Researcher: Our nanobody covers a strand edge and the neighbouring chain end of its target, a SiaC family regulatory phosphoprotein domain-containing protein from Lishizhenia sp.

The target sequence is MEPISIEGSPKTPTVKFDASEGIIEIKGRSIPENSIEFYKPLVDWLDEYQKDPLPLTKVNIQLEYFNTLLIKSVVILPL

The starting nanobody, numbered sequentially rather than by an antibody scheme, is QVQLQESGGGLVQAGSSLRLACAATGSSFSLADMGWYRQAPGKQRGMVAIIASDGGTDYADSVKGRFTISRDNAKNTVYLQMNSLKPEDTATYYCHAILIDIEGLNLVIELYWGQGTQVTVSS

Here is the predicted structure of the unmutated complex.
């Protein structure tokens, strides 16, 4: 799977998704003007990853607010 | 850190019983939510049974009344007792552990999977 790396901004978080290392990180502030457009590729990535996850996956979330769409993505990932 | 090792799989006839064990290493076992999942060829992994750190359990409808999950925190082991096995129970069975740590605004989730153990039920 291709990794996702997004540099954070005042309105969007820093994102690092790496299947080869089992790392899922979202940090910063999440108030994008279009939440669906920002999170859609992240949700699609997670849905694909969960089909064959590594033995250990670390999820690191540090947000000033929890975005409801993001929380659904974390809950849907097999916990 | 937790490492998971499944055991107890094999080839058995329909109607037989098997007991799977998942040995966990790590000091956090008593805090982990644990579960058994299974995957047949060409299918996605599906929940079979889960047991929370407080002992609460839940089961897939297809196994209720036949399978029992339990945990022994002194031995760092979770078990799946599988009775009245059917050919449709044939799958690779995976142990799963979830550790969640919340500190202020920082949420860390560690998701662990074992390597799996094969259960094959012949008719």
């Amino acid at each position: 799977m291709e990794p996702i790396s997004i540099e954070g901004s005042p309105k969007t978080p820093t994102v690092k998704f790496d299947a080869s290392e089992g790392i899922i990180e979202i940090k910063g502030r999440s108030i994008p003007e279009n939440s669906i457009e920002f999170y859609k590729p992240l949700v699609d990535w997670l849905d694909e990853y969960q089909k064959d996850p590594l033995p250990l996956t670390k999820v690191n979330i540090q947000l000033e607010y929890f975005n409801t769409l993001l929380i659904k993505s974390v809950v849907i990932l097999p916990l | 850190q937790v490492q998971l090792q499944e055991s107890g799989g094999g080839l058995v006839q329909a109607g037989s019983s098997l007991r799977l064990a998942c040995a966990a290493t790590g000091s956090s076992f008593s805090l982990a939510d644990m579960g058994w999942y299974r995957q047949a060829p060409g299918k996605q992994r599906g929940m079979v049974a889960i047991i929370a750190s407080d002992g609460g359990t839940d089961y897939a409808d297809s196994v209720k009344g036949r399978f029992t999950i339990s945990r022994d925190n002194a031995k760092n082991t979770v078990y799946l007792q599988m009775n009245s096995l059917k050919p449709e129970d044939t799958a690779t069975y995976y142990c799963h552990a979830i550790l969640i740590d919340i500190e202020g605004l920082n949420l860390v989730i560690e998701l662990y999977w074992g390597q799996g153990t094969q259960v094959t039920v012949s008719s």

Modeller: Its CDR3 loop runs alongside the target's Thr57 to Ile61, pairing backbone to backbone. Every structure and shift in binding here is computed, not measured.

Researcher: How does changing the binder's isoleucine 109 to aspartate, in CDR3, affect affinity?

Modeller: It probably lowers it sharply. Ile109 bonds to the target's Val59 through the backbone and rests against it. With aspartate, no reliable complex emerges, perhaps because burying a charge there is costly.

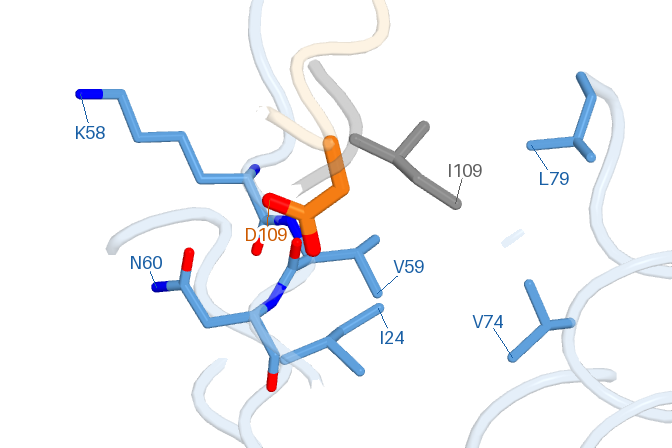
Isoleucine 109 to aspartate, overlaid on the earlier pose near target Val59 and Val74, with the old side chain gray, the new orange and target residues blue. Only one of the repeated predictions is pictured each time, with dashes for its possible hydrogen bonds; the text counts only contacts that most of the models share.

Researcher: Does histidine 96 to tyrosine, at the base of CDR3, cost us binding?

Modeller: Yes, binding is predicted to fall. Histidine lies against the target's Leu79, whereas tyrosine meets Pro78 instead. The larger ring may fit this chain end less well.

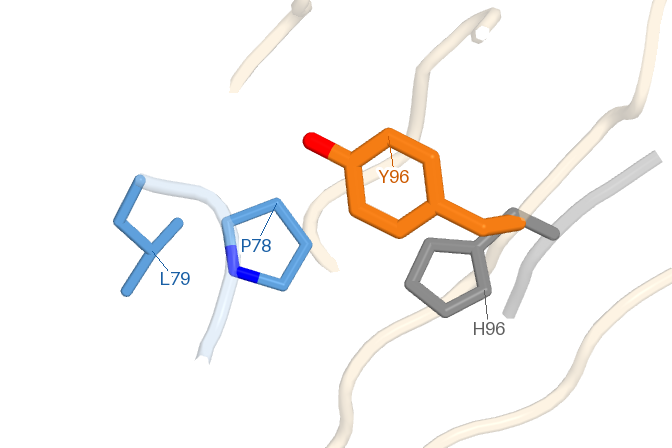
Histidine 96 to tyrosine, with target Pro78 and Leu79.

Researcher: What verdict would you give leucine 105 to tyrosine, in CDR3?

Modeller: Neutral; predicted binding is about flat. Either side chain only grazes the target from Ile61 to Glu64. The binder's His96 loses contact with Leu79, without evident cost.

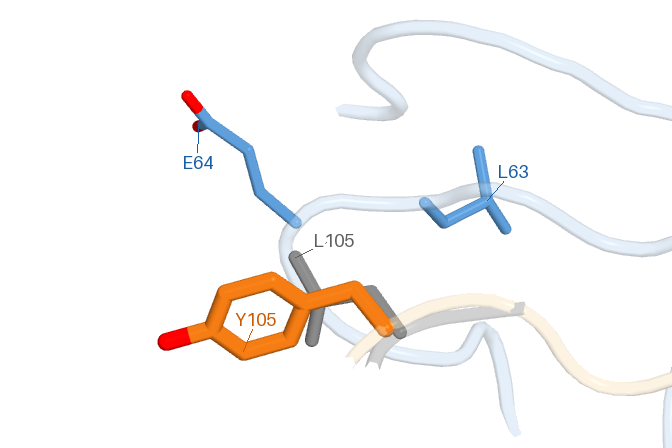
Leucine 105 to tyrosine, with target Leu63 and Glu64.

Researcher: What does glutamate 110 to threonine, also in CDR3, do to affinity?

Modeller: It probably lowers it. Glutamate touches the target's Leu56 and Lys58, forming a salt bridge with the lysine. Threonine still touches Lys58 and hydrogen-bonds to it, but gives up the charge pairing and Leu56, either of which could matter. His96 also leaves Leu79.

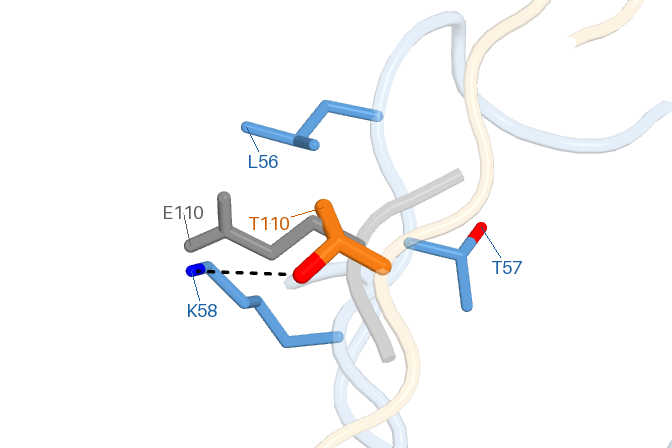
Glutamate 110 to threonine, with target Leu56, Thr57 and Lys58.

Researcher: Is there a price for leucine 111 to phenylalanine, further along CDR3?

Modeller: No, it gains predicted binding and becomes the best design so far. Position 111 keeps its backbone bond to the target's Thr57 and its contacts with Thr57 and Leu79, while trading Leu77 for Val59. The ring plausibly fills this hydrophobic patch better. The binder's His96 and Ile98 release Leu79, but framework Tyr37 meets Pro78 and Trp113 hydrogen-bonds to Leu79's backbone.

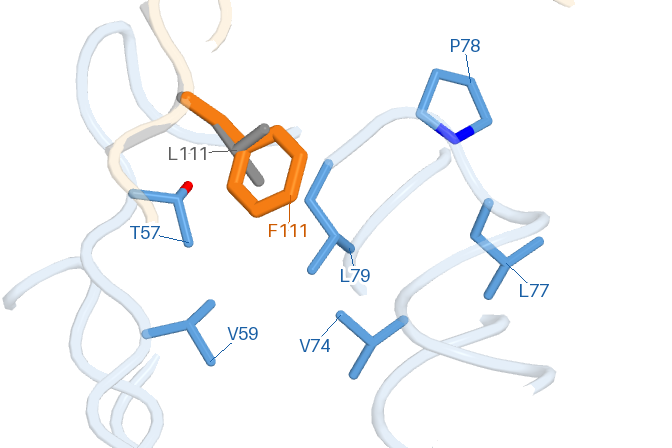
Leucine 111 to phenylalanine, with target Thr57, Val59, Leu77 and Leu79.

Researcher: With Phe111 carried forward, how do you judge leucine 107 to lysine, in CDR3?

Modeller: Strongly unfavourable; predicted binding drops steeply. Leucine nestles against the target's Ile61 and pairs with its backbone. Lysine merely brushes the strand, suggesting that its charge suits this greasy spot poorly. Tyr37 and Trp113 also lose their hold on the target's chain end.

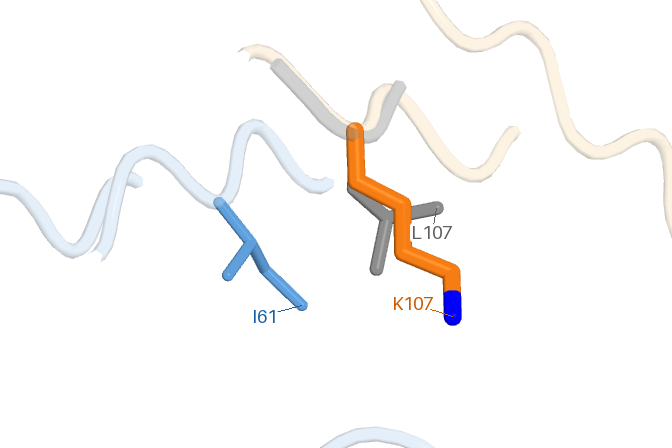
Leucine 107 to lysine, with target Ile61.

Researcher: How does affinity respond to histidine 96 to valine together with tyrosine 112 to tryptophan, at opposite ends of CDR3?

Modeller: It probably falls a long way. Beforehand, His96 only skims the target's Leu79, while Tyr112 leans on Leu56. The variant has no dependable bound arrangement, and I cannot tell which change is responsible.

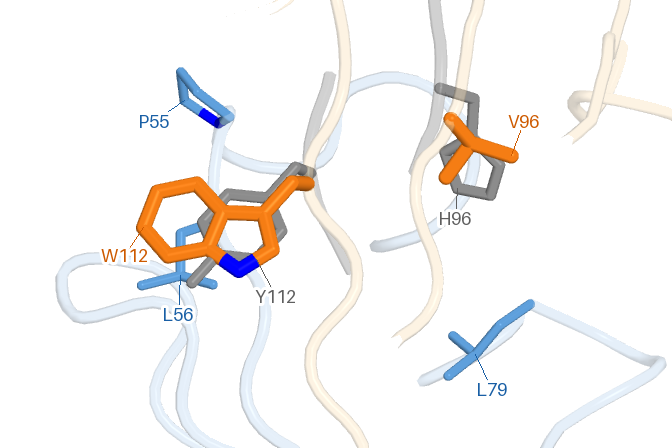
Histidine 96 to valine and tyrosine 112 to tryptophan, with target Pro55, Leu56 and Leu79.

Researcher: Do we lose anything with alanine 52 to leucine in CDR2, plus valine 108 to asparagine in CDR3?

Modeller: No, modelled binding improves, making this the best design so far. Position 52 has no lasting target contact either way. Val108 touches the target's Lys58, whereas Asn108 hydrogen-bonds to Asn60, as the binder's Asn106 now does too. Glu110 loses its contact and salt bridge with Lys58, so that pairing looks dispensable here. The new hydrogen bonds may explain the gain, but neither change is tested alone.

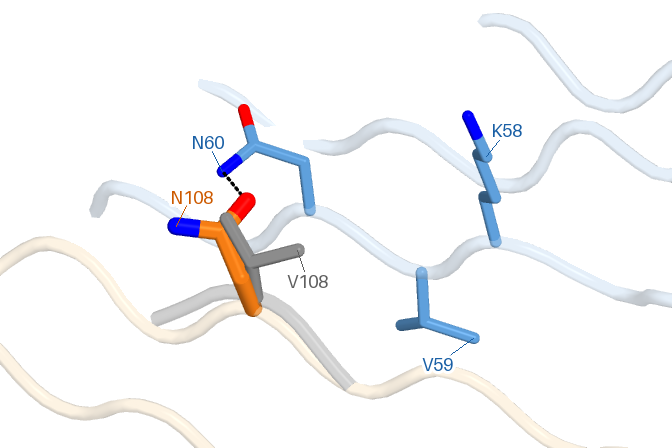
Valine 108 to asparagine, with target Lys58, Val59 and Asn60.

Researcher: Keeping both, what is your verdict on isoleucine 109 to glutamate?

Modeller: Very unfavourable; predicted binding goes far down. Isoleucine pairs with the backbone of the target's Val59, but glutamate leaves no credible complex. As with aspartate, a negative charge seems unwelcome here, even on a longer side chain.

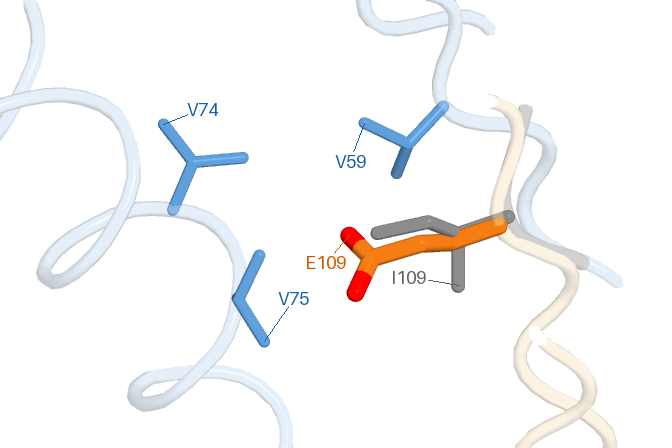
Isoleucine 109 to glutamate, with target Val59, Val74 and Val75.

Researcher: How does phenylalanine 111 to tyrosine alter affinity?

Modeller: It probably leaves it about unchanged, so Phe111 stays. Tyrosine preserves the contacts with the target's Thr57, Val59 and Leu79 and adds a hydrogen bond to Val74's backbone. That bond may only repay the cost of taking a hydroxyl out of water.

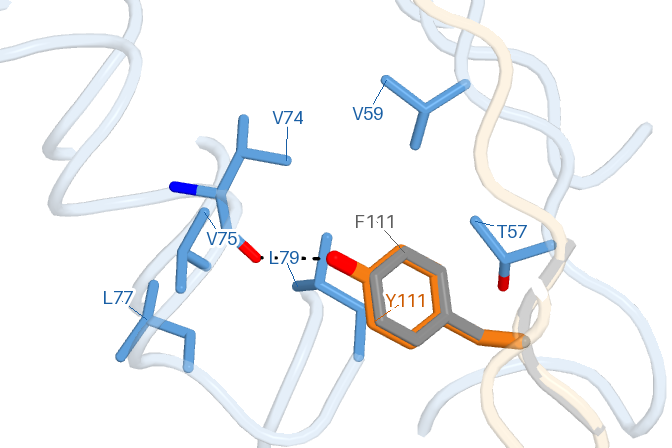
Phenylalanine 111 to tyrosine, with target Thr57, Val59, Val74 and Leu79.

Researcher: Does asparagine 106 to aspartate, in CDR3, cost us anything?

Modeller: No cost; predicted binding holds, though without a gain Asn106 stays. Both side chains hydrogen-bond to the target's Asn60, so this position apparently tolerates a charge.

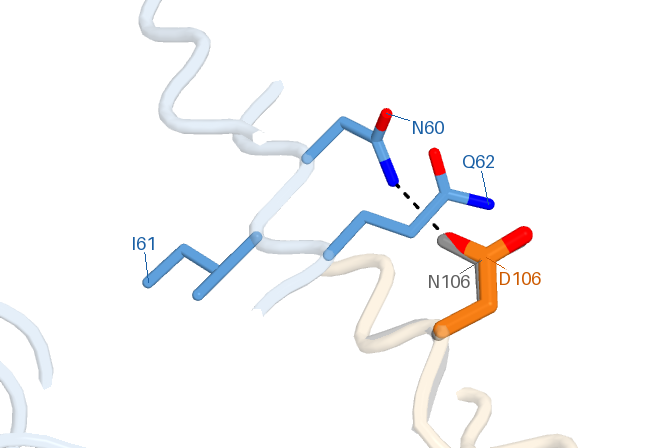
Asparagine 106 to aspartate, with target Asn60, Ile61 and Gln62.

Researcher: How would you rate asparagine 108 to methionine with phenylalanine 111 to arginine?

Modeller: Highly unfavourable; predicted binding plunges. The pair removes an amide that bonds to the target's Asn60 and a ring seated against Val59 and Leu79, and no trustworthy complex remains. Arginine among hydrophobic residues is a plausible culprit, but methionine could contribute.

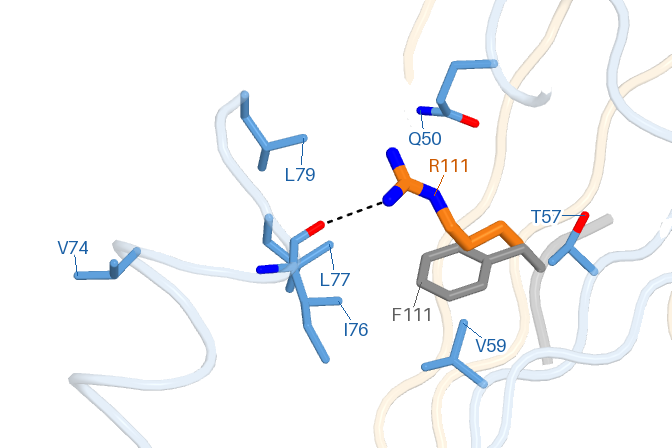
Phenylalanine 111 to arginine, with target Thr57, Val59, Val74 and Leu79.

Researcher: What happens to affinity with asparagine 108 to glutamine and tyrosine 112 to glycine?

Modeller: It probably drops substantially. Gln108 loses the hydrogen bond to the target's Asn60, as does Asn106, and Gly112 hardly reaches the Leu56 that tyrosine covers. Phe111 leaves Val59, and Tyr37 leaves Pro78. New contacts from His96 and Ile98 to Pro78, and Ile109 to Val59, do not compensate. Either glutamine's length or glycine's flexibility could be unsettling the strand.

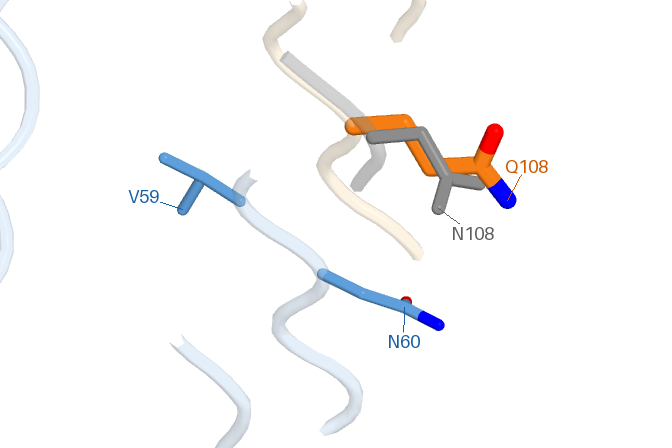
Asparagine 108 to glutamine, with target Val59 and Asn60.

Researcher: Do we sacrifice binding with leucine 107 to methionine?

Modeller: No, it is expected to hold about level, and Leu107 stays. Methionine keeps the backbone pairing and side-chain contact with the target's Ile61, adding a backbone hydrogen bond to Asn60. Compared with lysine, this suggests that being hydrophobic matters more here than exact shape.

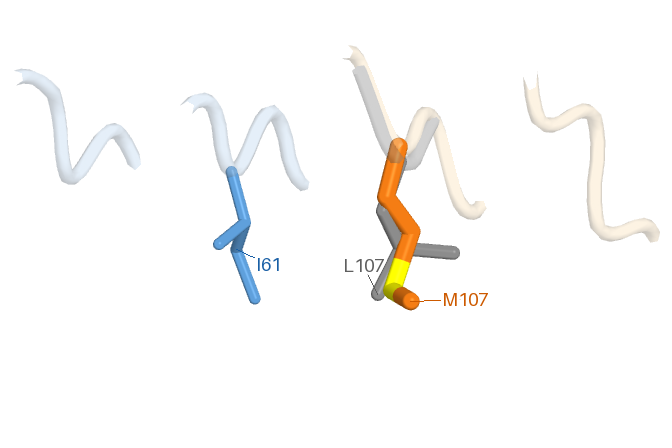
Leucine 107 to methionine, with target Ile61.

Researcher: What is the verdict on phenylalanine 111 to asparagine with tyrosine 112 to threonine?

Modeller: Decidedly unfavourable; predicted binding falls far. The rings covering the target's Thr57, Val59, Leu79 and Leu56 give way to small polar groups, and no convincing complex forms. Lost hydrophobic cover is a likely reason, though I cannot divide the blame.

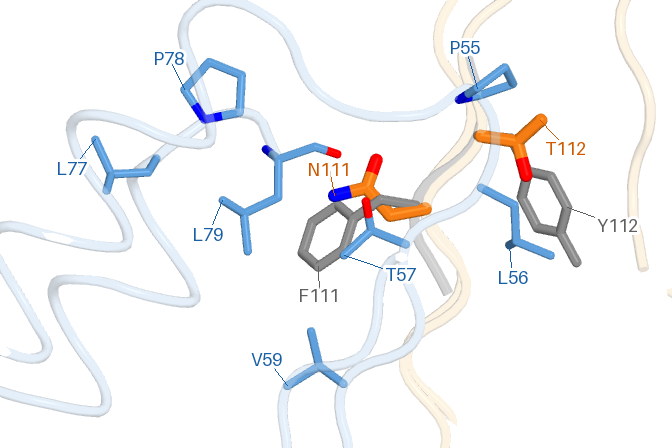
Phenylalanine 111 to asparagine and tyrosine 112 to threonine, overlaid on the earlier pose near target Leu56, Thr57, Val59 and Leu79.

Researcher: How does leucine 105 to asparagine change affinity?

Modeller: It probably raises it, so we keep it. Like leucine, asparagine only grazes the target from Ile61 to Glu64, now brushing Phe66 too, while the binder's Asn106 settles against Gln62. These small differences don't clearly explain the gain.

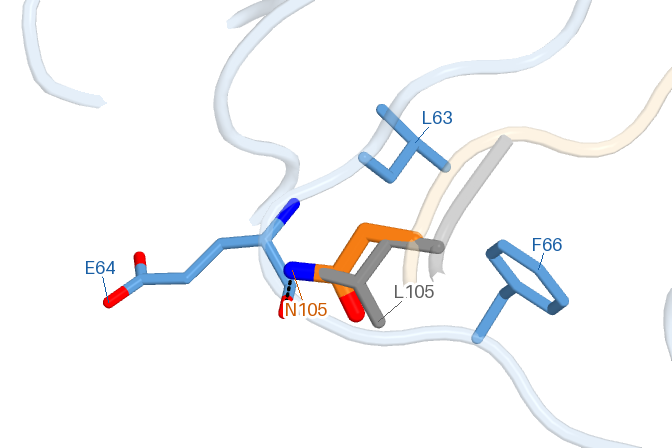
Leucine 105 to asparagine, with target Leu63, Glu64 and Phe66.

Researcher: Which design is best overall?

Modeller: That one, combining Leu52, Asn105, Asn108 and Phe111. It is predicted to bind far better than the starting nanobody, with a confidently modelled interface.

Its sequence is QVQLQESGGGLVQAGSSLRLACAATGSSFSLADMGWYRQAPGKQRGMVAIILSDGGTDYADSVKGRFTISRDNAKNTVYLQMNSLKPEDTATYYCHAILIDIEGNNLNIEFYWGQGTQVTVSS

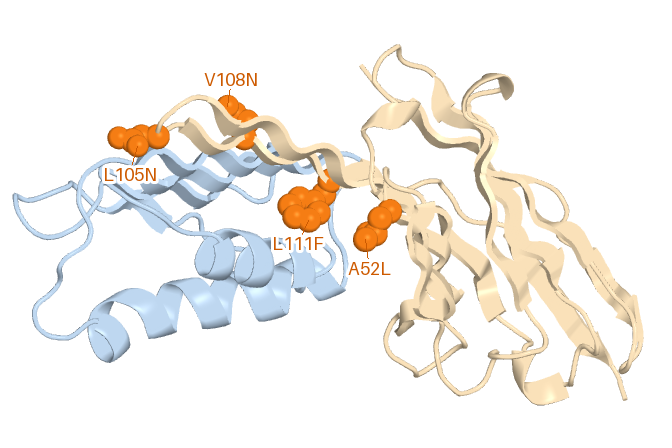
The final complex, with the target pale blue, the binder pale orange and side chains that differ from the start as orange spheres.

Researcher: What does this target want from a binder?

Modeller: The predictions favour a CDR3 strand whose positions 107, 109 and 111 pair with the backbone of the target's Ile61, Val59 and Thr57. Their side chains should be largely hydrophobic: leucine or methionine at 107, isoleucine at 109, and phenylalanine or tyrosine at 111. In the final model they also reach the target's Phe66, Ile71, Val74, Val75 and Leu79.

Beside them, short polar side chains suit the target's Asn60: asparagine or aspartate at 106, and asparagine at 108, though its benefit appears only in a paired change. Asparagine is also preferred at 105. Keep Glu110 and Tyr112 against the target's Leu56, and His96, Tyr37 and Trp113 around its chain end.

The predictions argue against lysine at 107, acids at 109, tyrosine at 96 and threonine at 110. Replacing Tyr112, or putting arginine or asparagine at 111, also looks risky, although that evidence comes only from combined changes.